The target was an acylphosphatase-like domain-containing protein from Entelegynae.

Target sequence: MRGREIIVWRTPRRSWETMESRALPVLVQVDFEVFGDLQGVSFVQHAKTLADRIGVRGWIKLTFYGTAIGQIQGEKEKVDEMALWLRHTGCPRSRIHYVDFQNWRVTDGFEYRKFSARV

Starting nanobody, numbered sequentially along the chain: EVQLVESGGGLVQPGGSLRLSCAASGRTSSINTMGWFRQAPGQEREFVALIHARRPFTDYSDSAKGRFTISRDNAKNTVYLQMNSLKPEDTGVYFCAAVAGNSLNSEYWGQGTQVTVSS

Structure prediction before any mutation:
């Protein structure tokens, strides 16, 4: 099964040869919708701050239902960290009731230049 | 593009029941969440209920809890709102609303159906 591409590191011959990286990070992307008490707590701004800090790209917005929808993409470990924040942590005064993650996929590159808060 | 058509509104006495329907058409596979808002004259639209398109997750406003039940029929792409123990304050135009997962237009409204609760 090829659901994921494994990054192959070359064995360095000398210490400076580690800079000759052929590694390709495993990039993943997922769609999400967060259900909970997210209005009036700057949820979208907190999400952007986290994404910028850890290098996750994509977008987020609040809907007329008060849910937060969007997409996150980046290195698998960083996307997993962001997904856990969306599911379990949230921002101060938010309450996360339920999160739907859909369309998990490995990507060949980035579709977004940054993480954007949309209106 | 998603189109939403409501039906089932009407005149009912206090304590009565109505069942609203919302049929979705177009790109219905992109819908993540459907539900209902209502609007009384001179007031802003207020949330009533939502249902997730694929998961057994629903949510209700405080005024709807215990009296209203949202459900869906996937084969018909239709969402229902069963309204019991209706009160005059439930009077208003009921709008079906959907959130779809895409980066362009994510929010869709129906045209509304009138519900009048009066002797």
């Amino acid at each position: 099964m090829r659901g994921r591409e494994i990054i192959v590191w070359r064995t360095p011959r000398r210490s400076w040869e580690t800079m000759e990286s052929r590694a390709l990070p495993v990039l993943v992307q997922v769609d999400f919708e967060v259900f909970g008490d997210l209005q009036g707590v700057s949820f979208v701004q907190h999400a952007k701050t986290l994404a910028d800090r850890i290098g996750v790209r994509g977008w987020i917005k609040l809907t007329f239902y008060g849910t937060a929808i969007g997409q996150i993409q980046g290195e698998k470990e960083k996307v997993d960290e962001m997904a856990l924040w969306l599911r379990h942590t949230g921002c101060p005064r938010s309450r996360i009731h339920y999160v739907d993650f859909q369309n998990w996929r490995v990507t060949d590159g980035f579709e977004y230049r940054k993480f954007s808060a949309r209106v | 593009e998603v189109q939403l058509v409501e039906s089932g509104g009407g005149l009912v006495q206090p304590g009565g029941s109505l069942r609203l329907s919302c049929a979705a058409s177009g790109r219905t596979s992109s819908i993540n969440t459907m539900g209902w808002f209502r609007q009384a004259p001179g007031q802003e639209r207020e949330f009533v209920a939502l249902i997730h398109a694929r998961r057994p997750f629903t949510d209700y406003s405080d005024s709807a809890k215990g009296r209203f039940t949202i459900s869906r029929d996937n084969a018909k792409n239709t969402v229902y709102l069963q309204m019991n123990s209706l009160k005059p304050e439930d009077t208003g135009v009921y709008f079906c609303a959907a959130v779809a997962g895409n980066s362009l237009n994510s929010e869709y409204w129906g045209q509304g159906t009138q519900v009048t609760v009066s002797s």

Every structure and every effect on binding described here was computed rather than measured.

The first variant, G35W, scored below the starting design. The binder's Gly35, in CDR1, had made a backbone hydrogen bond to the target's Tyr65, and with tryptophan the model found no reliable pose. An indole probably needed more room than this close approach allowed.

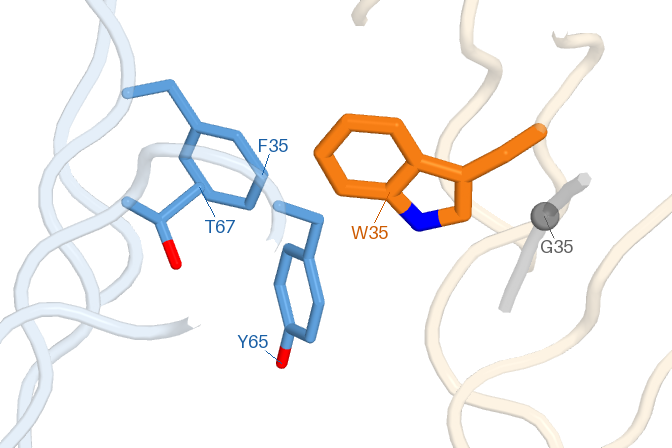
G35W near the target's Phe35, Tyr65 and Thr67, with the old residue gray, the new one orange and the target's residues blue. Only one of the repeated predictions is pictured each time, with dashes for its possible hydrogen bonds; the discussion ignores those that don't recur across predictions.

S103G, in CDR3, was expected to reduce affinity. Ser103 had only grazed the target's Trp59 and Arg118, yet the glycine variant could not be placed with confidence. Such faint contacts did not explain the loss, though added loop flexibility might.

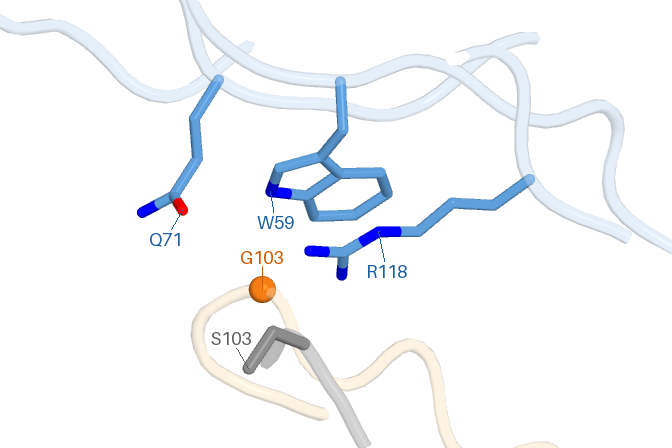
S103G beside the target's Trp59, Gln71 and Arg118.

F57I underperformed badly in silico. Phe57, in CDR2, had rested against the target's Phe35 and Tyr98, and isoleucine left the binding mode uncertain. A branched aliphatic group was presumably a poor substitute for a flat ring against these aromatic residues.

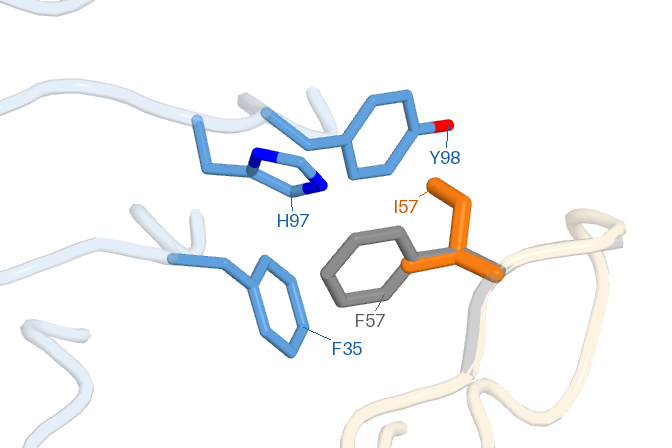
F57I laid onto the earlier design's pose, with the target's Phe35, His97 and Tyr98.

With H52Y and S106E together, the binder was far less likely to bind, by the model. His52 had lain against the target's Phe35 and hydrogen-bonded to Asp100, while Ser106 had hydrogen-bonded to its Lys61. No dependable pose emerged. Tyrosine may have crowded the site, but the effects of the two swaps could not be separated.

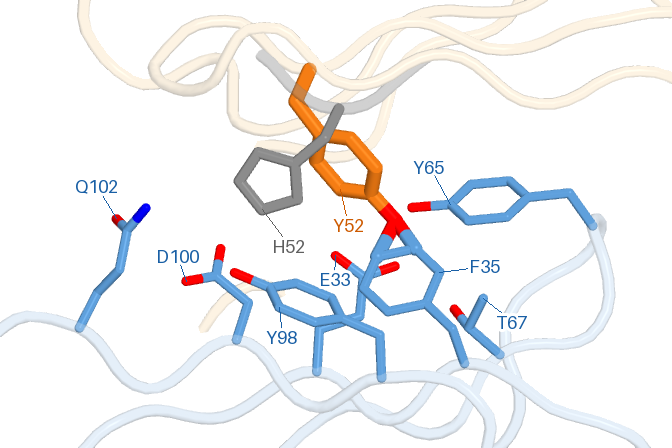
H52Y among the target's Glu33, Phe35, Tyr98 and Asp100.

The pair L50I and S103G scored far below the starting design, again without a clear pose. Leu50, in CDR2, had packed against the target's Phe35 and Tyr65. Since S103G alone had cost less, isoleucine probably added to the damage, perhaps by branching too near the backbone.

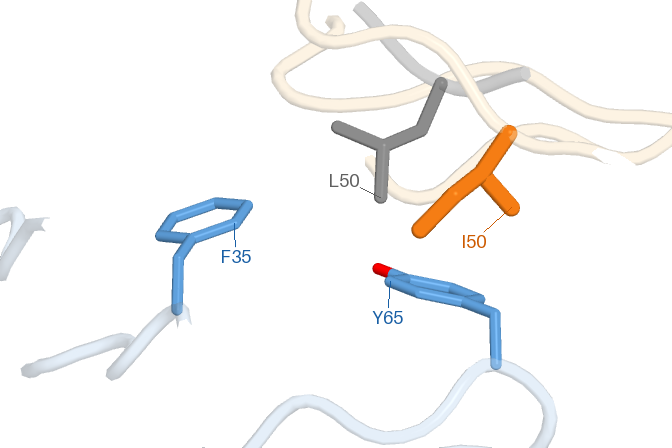
L50I next to the target's Phe35 and Tyr65.

H52S was expected to enhance affinity and became the incumbent. Serine gave up the histidine's hydrogen bond to the target's Asp100 and only brushed that residue and Phe35. The binder's Glu107 also lost its packing against the target's Thr63. These losses did not explain the gain, although a smaller side chain may have eased a tight fit.

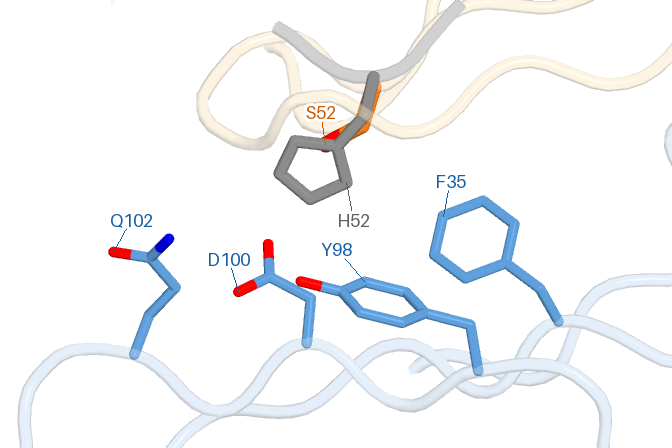
H52S with the target's Phe35, Tyr98, Asp100 and Gln102.

By the model, F57H was much less likely to bind than the new incumbent. Phenylalanine's packing against the target's Phe35 and Tyr98 gave way to an unresolved pose. A ring alone was evidently not enough, as imidazole is smaller and more polar than phenyl.

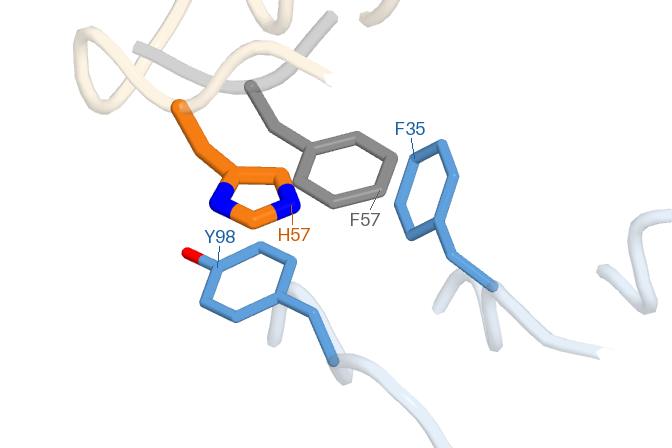
F57H facing the target's Phe35 and Tyr98.

Combining T33N with R54K was expected to reduce affinity sharply. The binder's Thr33 had hydrogen-bonded to the target's Glu33 and packed against Tyr65, and its Arg54 had hydrogen-bonded to and leaned on the target's Gln102. The model could not settle on a complex. Although both swaps were conservative, losing either threonine's methyl or arginine's guanidinium could have mattered.

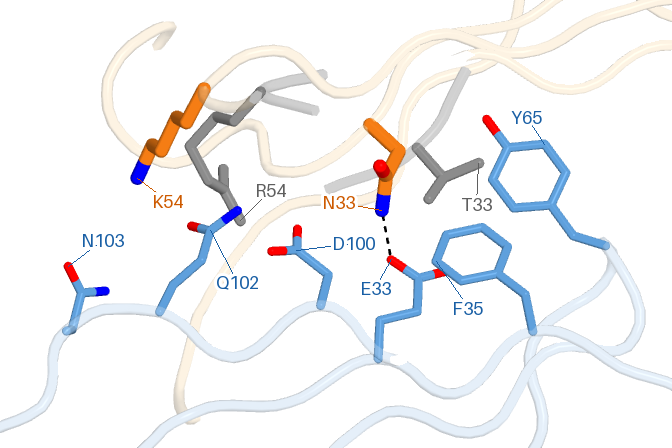
T33N and R54K near the target's Glu33, Tyr65, Asp100 and Gln102.

G35S with L50Y fell far below the incumbent in score and yielded no trustworthy pose. Both binder positions had met the target's Tyr65, Gly35 through its backbone and Leu50 through a side chain that also reached Phe35. Extra bulk or a buried hydroxyl at either could have disturbed that fit.

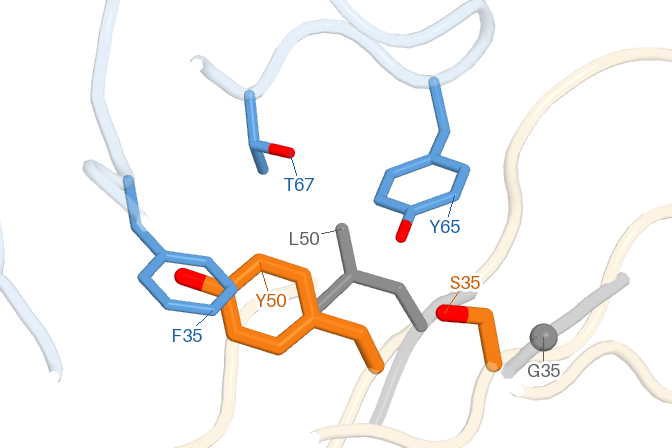
L50Y and G35S around the target's Phe35, Tyr65 and Thr67.

R54N, on its own, underperformed heavily in silico. Arg54 had reached from CDR2 to the target's Gln102, whereas the asparagine variant had no well-defined placement. Along with the lysine result, this suggested a need for arginine's reach and hydrogen-bonding head, on a surface that also carries the acidic Asp100.

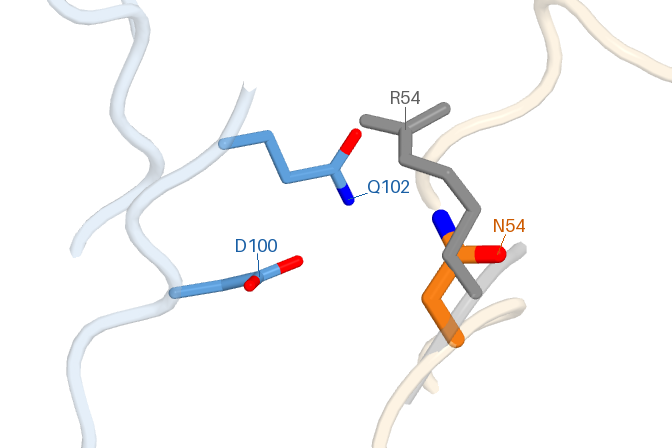
R54N opposite the target's Asp100 and Gln102.

G101S scored about level with the incumbent and was not kept. Gly101, in CDR3, had just skimmed the target's Trp59, and serine made no lasting contact. The position appeared to accept a small polar side chain without profiting from it.

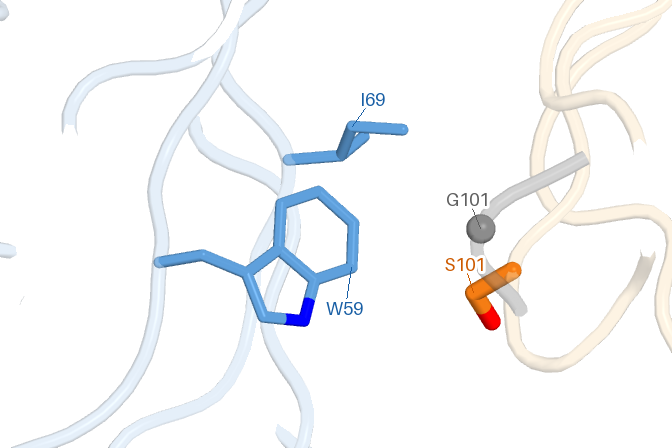
G101S near the target's Trp59 and Ile69.

L50F with S106N outperformed the incumbent by a wide margin in silico and replaced it. Phe50 kept leucine's partners, the target's Phe35 and Tyr65, now meeting them with a ring. Asn106 packed against the target's Trp59 and Ile69, where serine had only grazed Lys61 and Ile69.

Elsewhere, the binder's Asn32 gained a hydrogen bond to the target's Gln102 and its Ser52 settled against Phe35, while its Arg55 lost a salt bridge to Asp100. Fuller packing plausibly drove the gain, but neither swap could be credited alone.

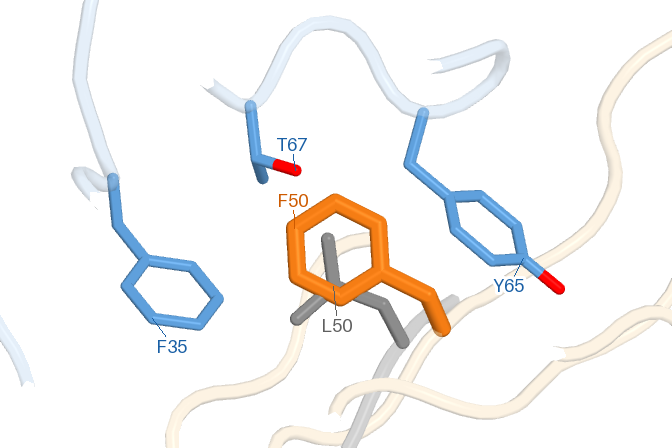
L50F with the target's Phe35, Tyr65 and Thr67.

F57Y left predicted affinity essentially unchanged, so phenylalanine stayed. In the incumbent, Phe57 packed against the target's Phe35 and His97. Tyrosine kept both contacts, reached Tyr98 and hydrogen-bonded to His97, with no net benefit. Given the isoleucine and histidine results, the six-membered aromatic ring seemed to be what counted.

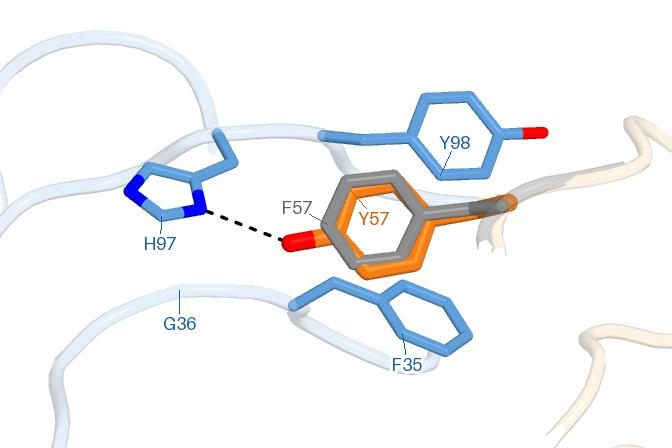
F57Y beside the target's Phe35, His97 and Tyr98.

A variant carrying F50S and V99N was far less likely to bind, by the model, and its pose was uncertain. Phe50 had covered the target's Phe35 and Tyr65, and Val99, in CDR3, had nestled among its Thr63, Phe64, Tyr65 and Ile69. Making both polar probably stripped hydrophobic cover from the middle of the interface.

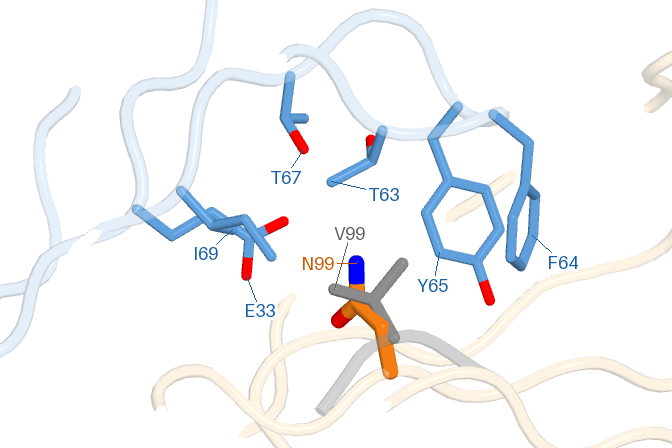
V99N among the target's Thr63, Phe64, Tyr65 and Ile69.

T33Y plus F50I was expected to reduce affinity greatly, and no convincing complex formed in the model. Thr33 had hydrogen-bonded to the target's Glu33, Phe50 had contacted its Phe35, and both had bordered its Tyr65. An oversized residue at 33, the lost ring at 50, or both may have been responsible.

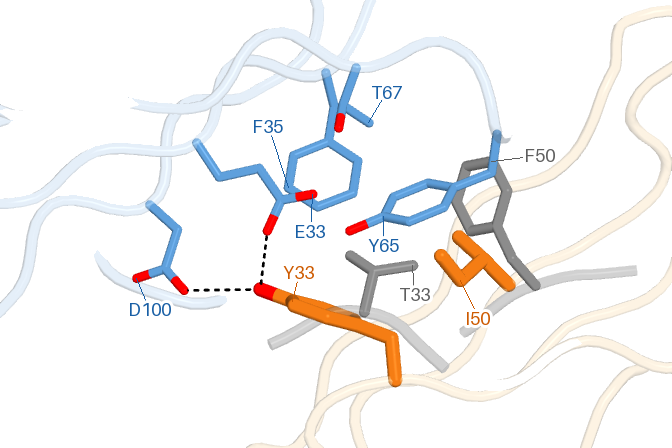
T33Y and F50I near the target's Glu33, Phe35 and Tyr65.

G101L scored above the incumbent and took its place. Where glycine had made only glancing contact with the target's Trp59 and Ile69, leucine packed against Asp31, Phe32 and Ile69. The binder's Asn32 gained a hydrogen bond to the target's Glu33, and its Asn106 lost its packing against Trp59. Since serine at 101 had changed little, the benefit likely came from a larger, nonpolar side chain covering open strand surface.

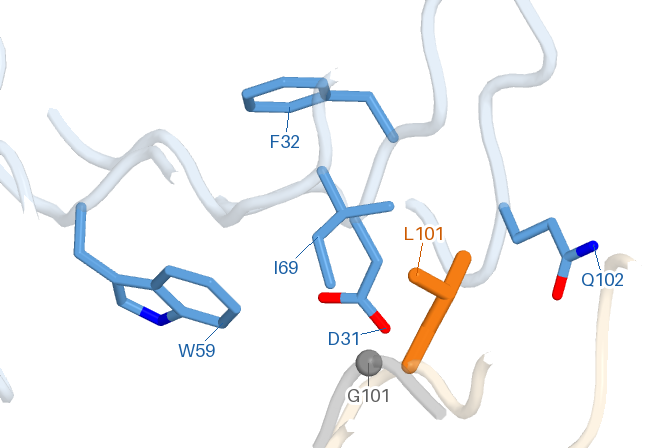
G101L with the target's Asp31, Phe32, Trp59 and Ile69.

Together, T33G and F50A underperformed the incumbent in silico. Glycine lost threonine's hydrogen bond to the target's Glu33 and scarcely reached Tyr65, while alanine kept Tyr65 but lost Phe35 and Thr67.

The pose shifted, bringing the binder's Phe47 onto the target's Phe64, Phe57 onto Tyr65, and Arg54 into a hydrogen bond with Gln102. That apparently did not offset the losses, which included the binder's Asn32 bond to Gln102 and the contacts of its Gly35 and Phe37 with Tyr65.

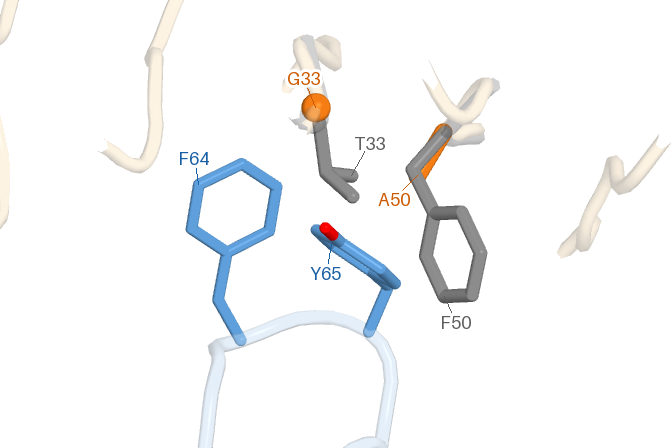
F50A and T33G near the target's Phe64 and Tyr65, with the old binder laid onto the new pose.

F50H with R55G was about as likely to bind as the incumbent, by the model, and was not adopted. His50 still packed against the target's Phe35 and Tyr65, though no longer Thr67. Gly55 kept only a trace of arginine's contact with the target's Tyr98, and the binder's Glu107 lost a salt bridge to Lys61. Unless the swaps offset each other, a smaller ring sufficed at 50 and the Arg55 side chain contributed little.

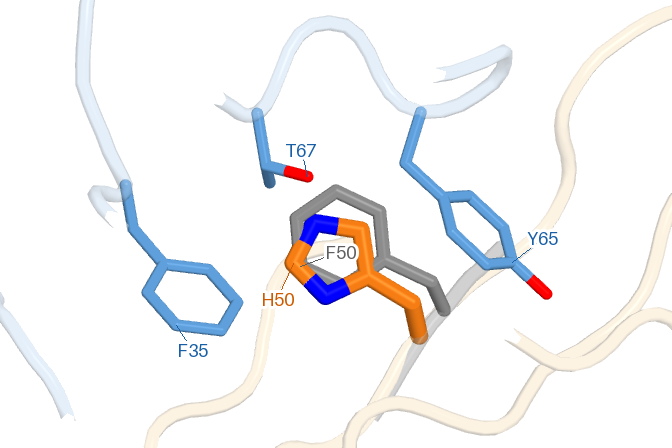
F50H against the target's Phe35, Tyr65 and Thr67.

The best design carried L50F, H52S, G101L and S106N. It scored far above the start, with a confidently predicted interface.

Final sequence: EVQLVESGGGLVQPGGSLRLSCAASGRTSSINTMGWFRQAPGQEREFVAFISARRPFTDYSDSAKGRFTISRDNAKNTVYLQMNSLKPEDTGVYFCAAVALNSLNNEYWGQGTQVTVSS

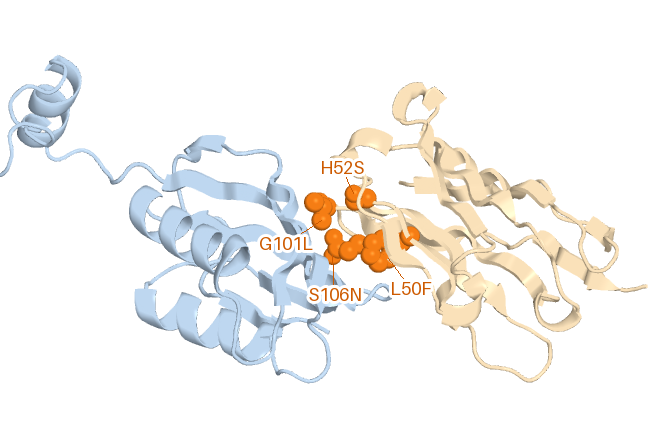
The final complex, with the target pale blue, the binder pale orange and the side chains that differ from the start as orange spheres.

Overall, the predictions favored a binder that enclosed the target's Phe64 and Tyr65 loop. Framework Phe37, Phe47 and Trp109 and CDR3 Ala97, Val99 and Glu107 supplied that enclosure, with backbone hydrogen bonds from Gly35 and Ala97 to Tyr65. Of these, only Gly35 and Val99 were varied. On the neighboring strands, around the target's Phe35, the model preferred phenylalanine or tyrosine at binder position 57 and a small serine at 52. Phenylalanine or histidine appeared to suit 50, though that position was never changed alone. Near the target's Ile69, it favored leucine at 101, with Asn106 packed alongside.

The target's polar strip of Glu33, Asp100 and Gln102 was best served in these predictions by the binder's Asn32, Thr33 and Arg54, the last forming a salt bridge to Asp100 in the final design. The model disfavored bulk at binder position 35, isoleucine or histidine at 57, asparagine at 54 and glycine at 103. Every paired variant that replaced Thr33 or Val99, or put isoleucine, tyrosine, serine or alanine at 50, also scored lower, although the blame there could not be assigned to one swap.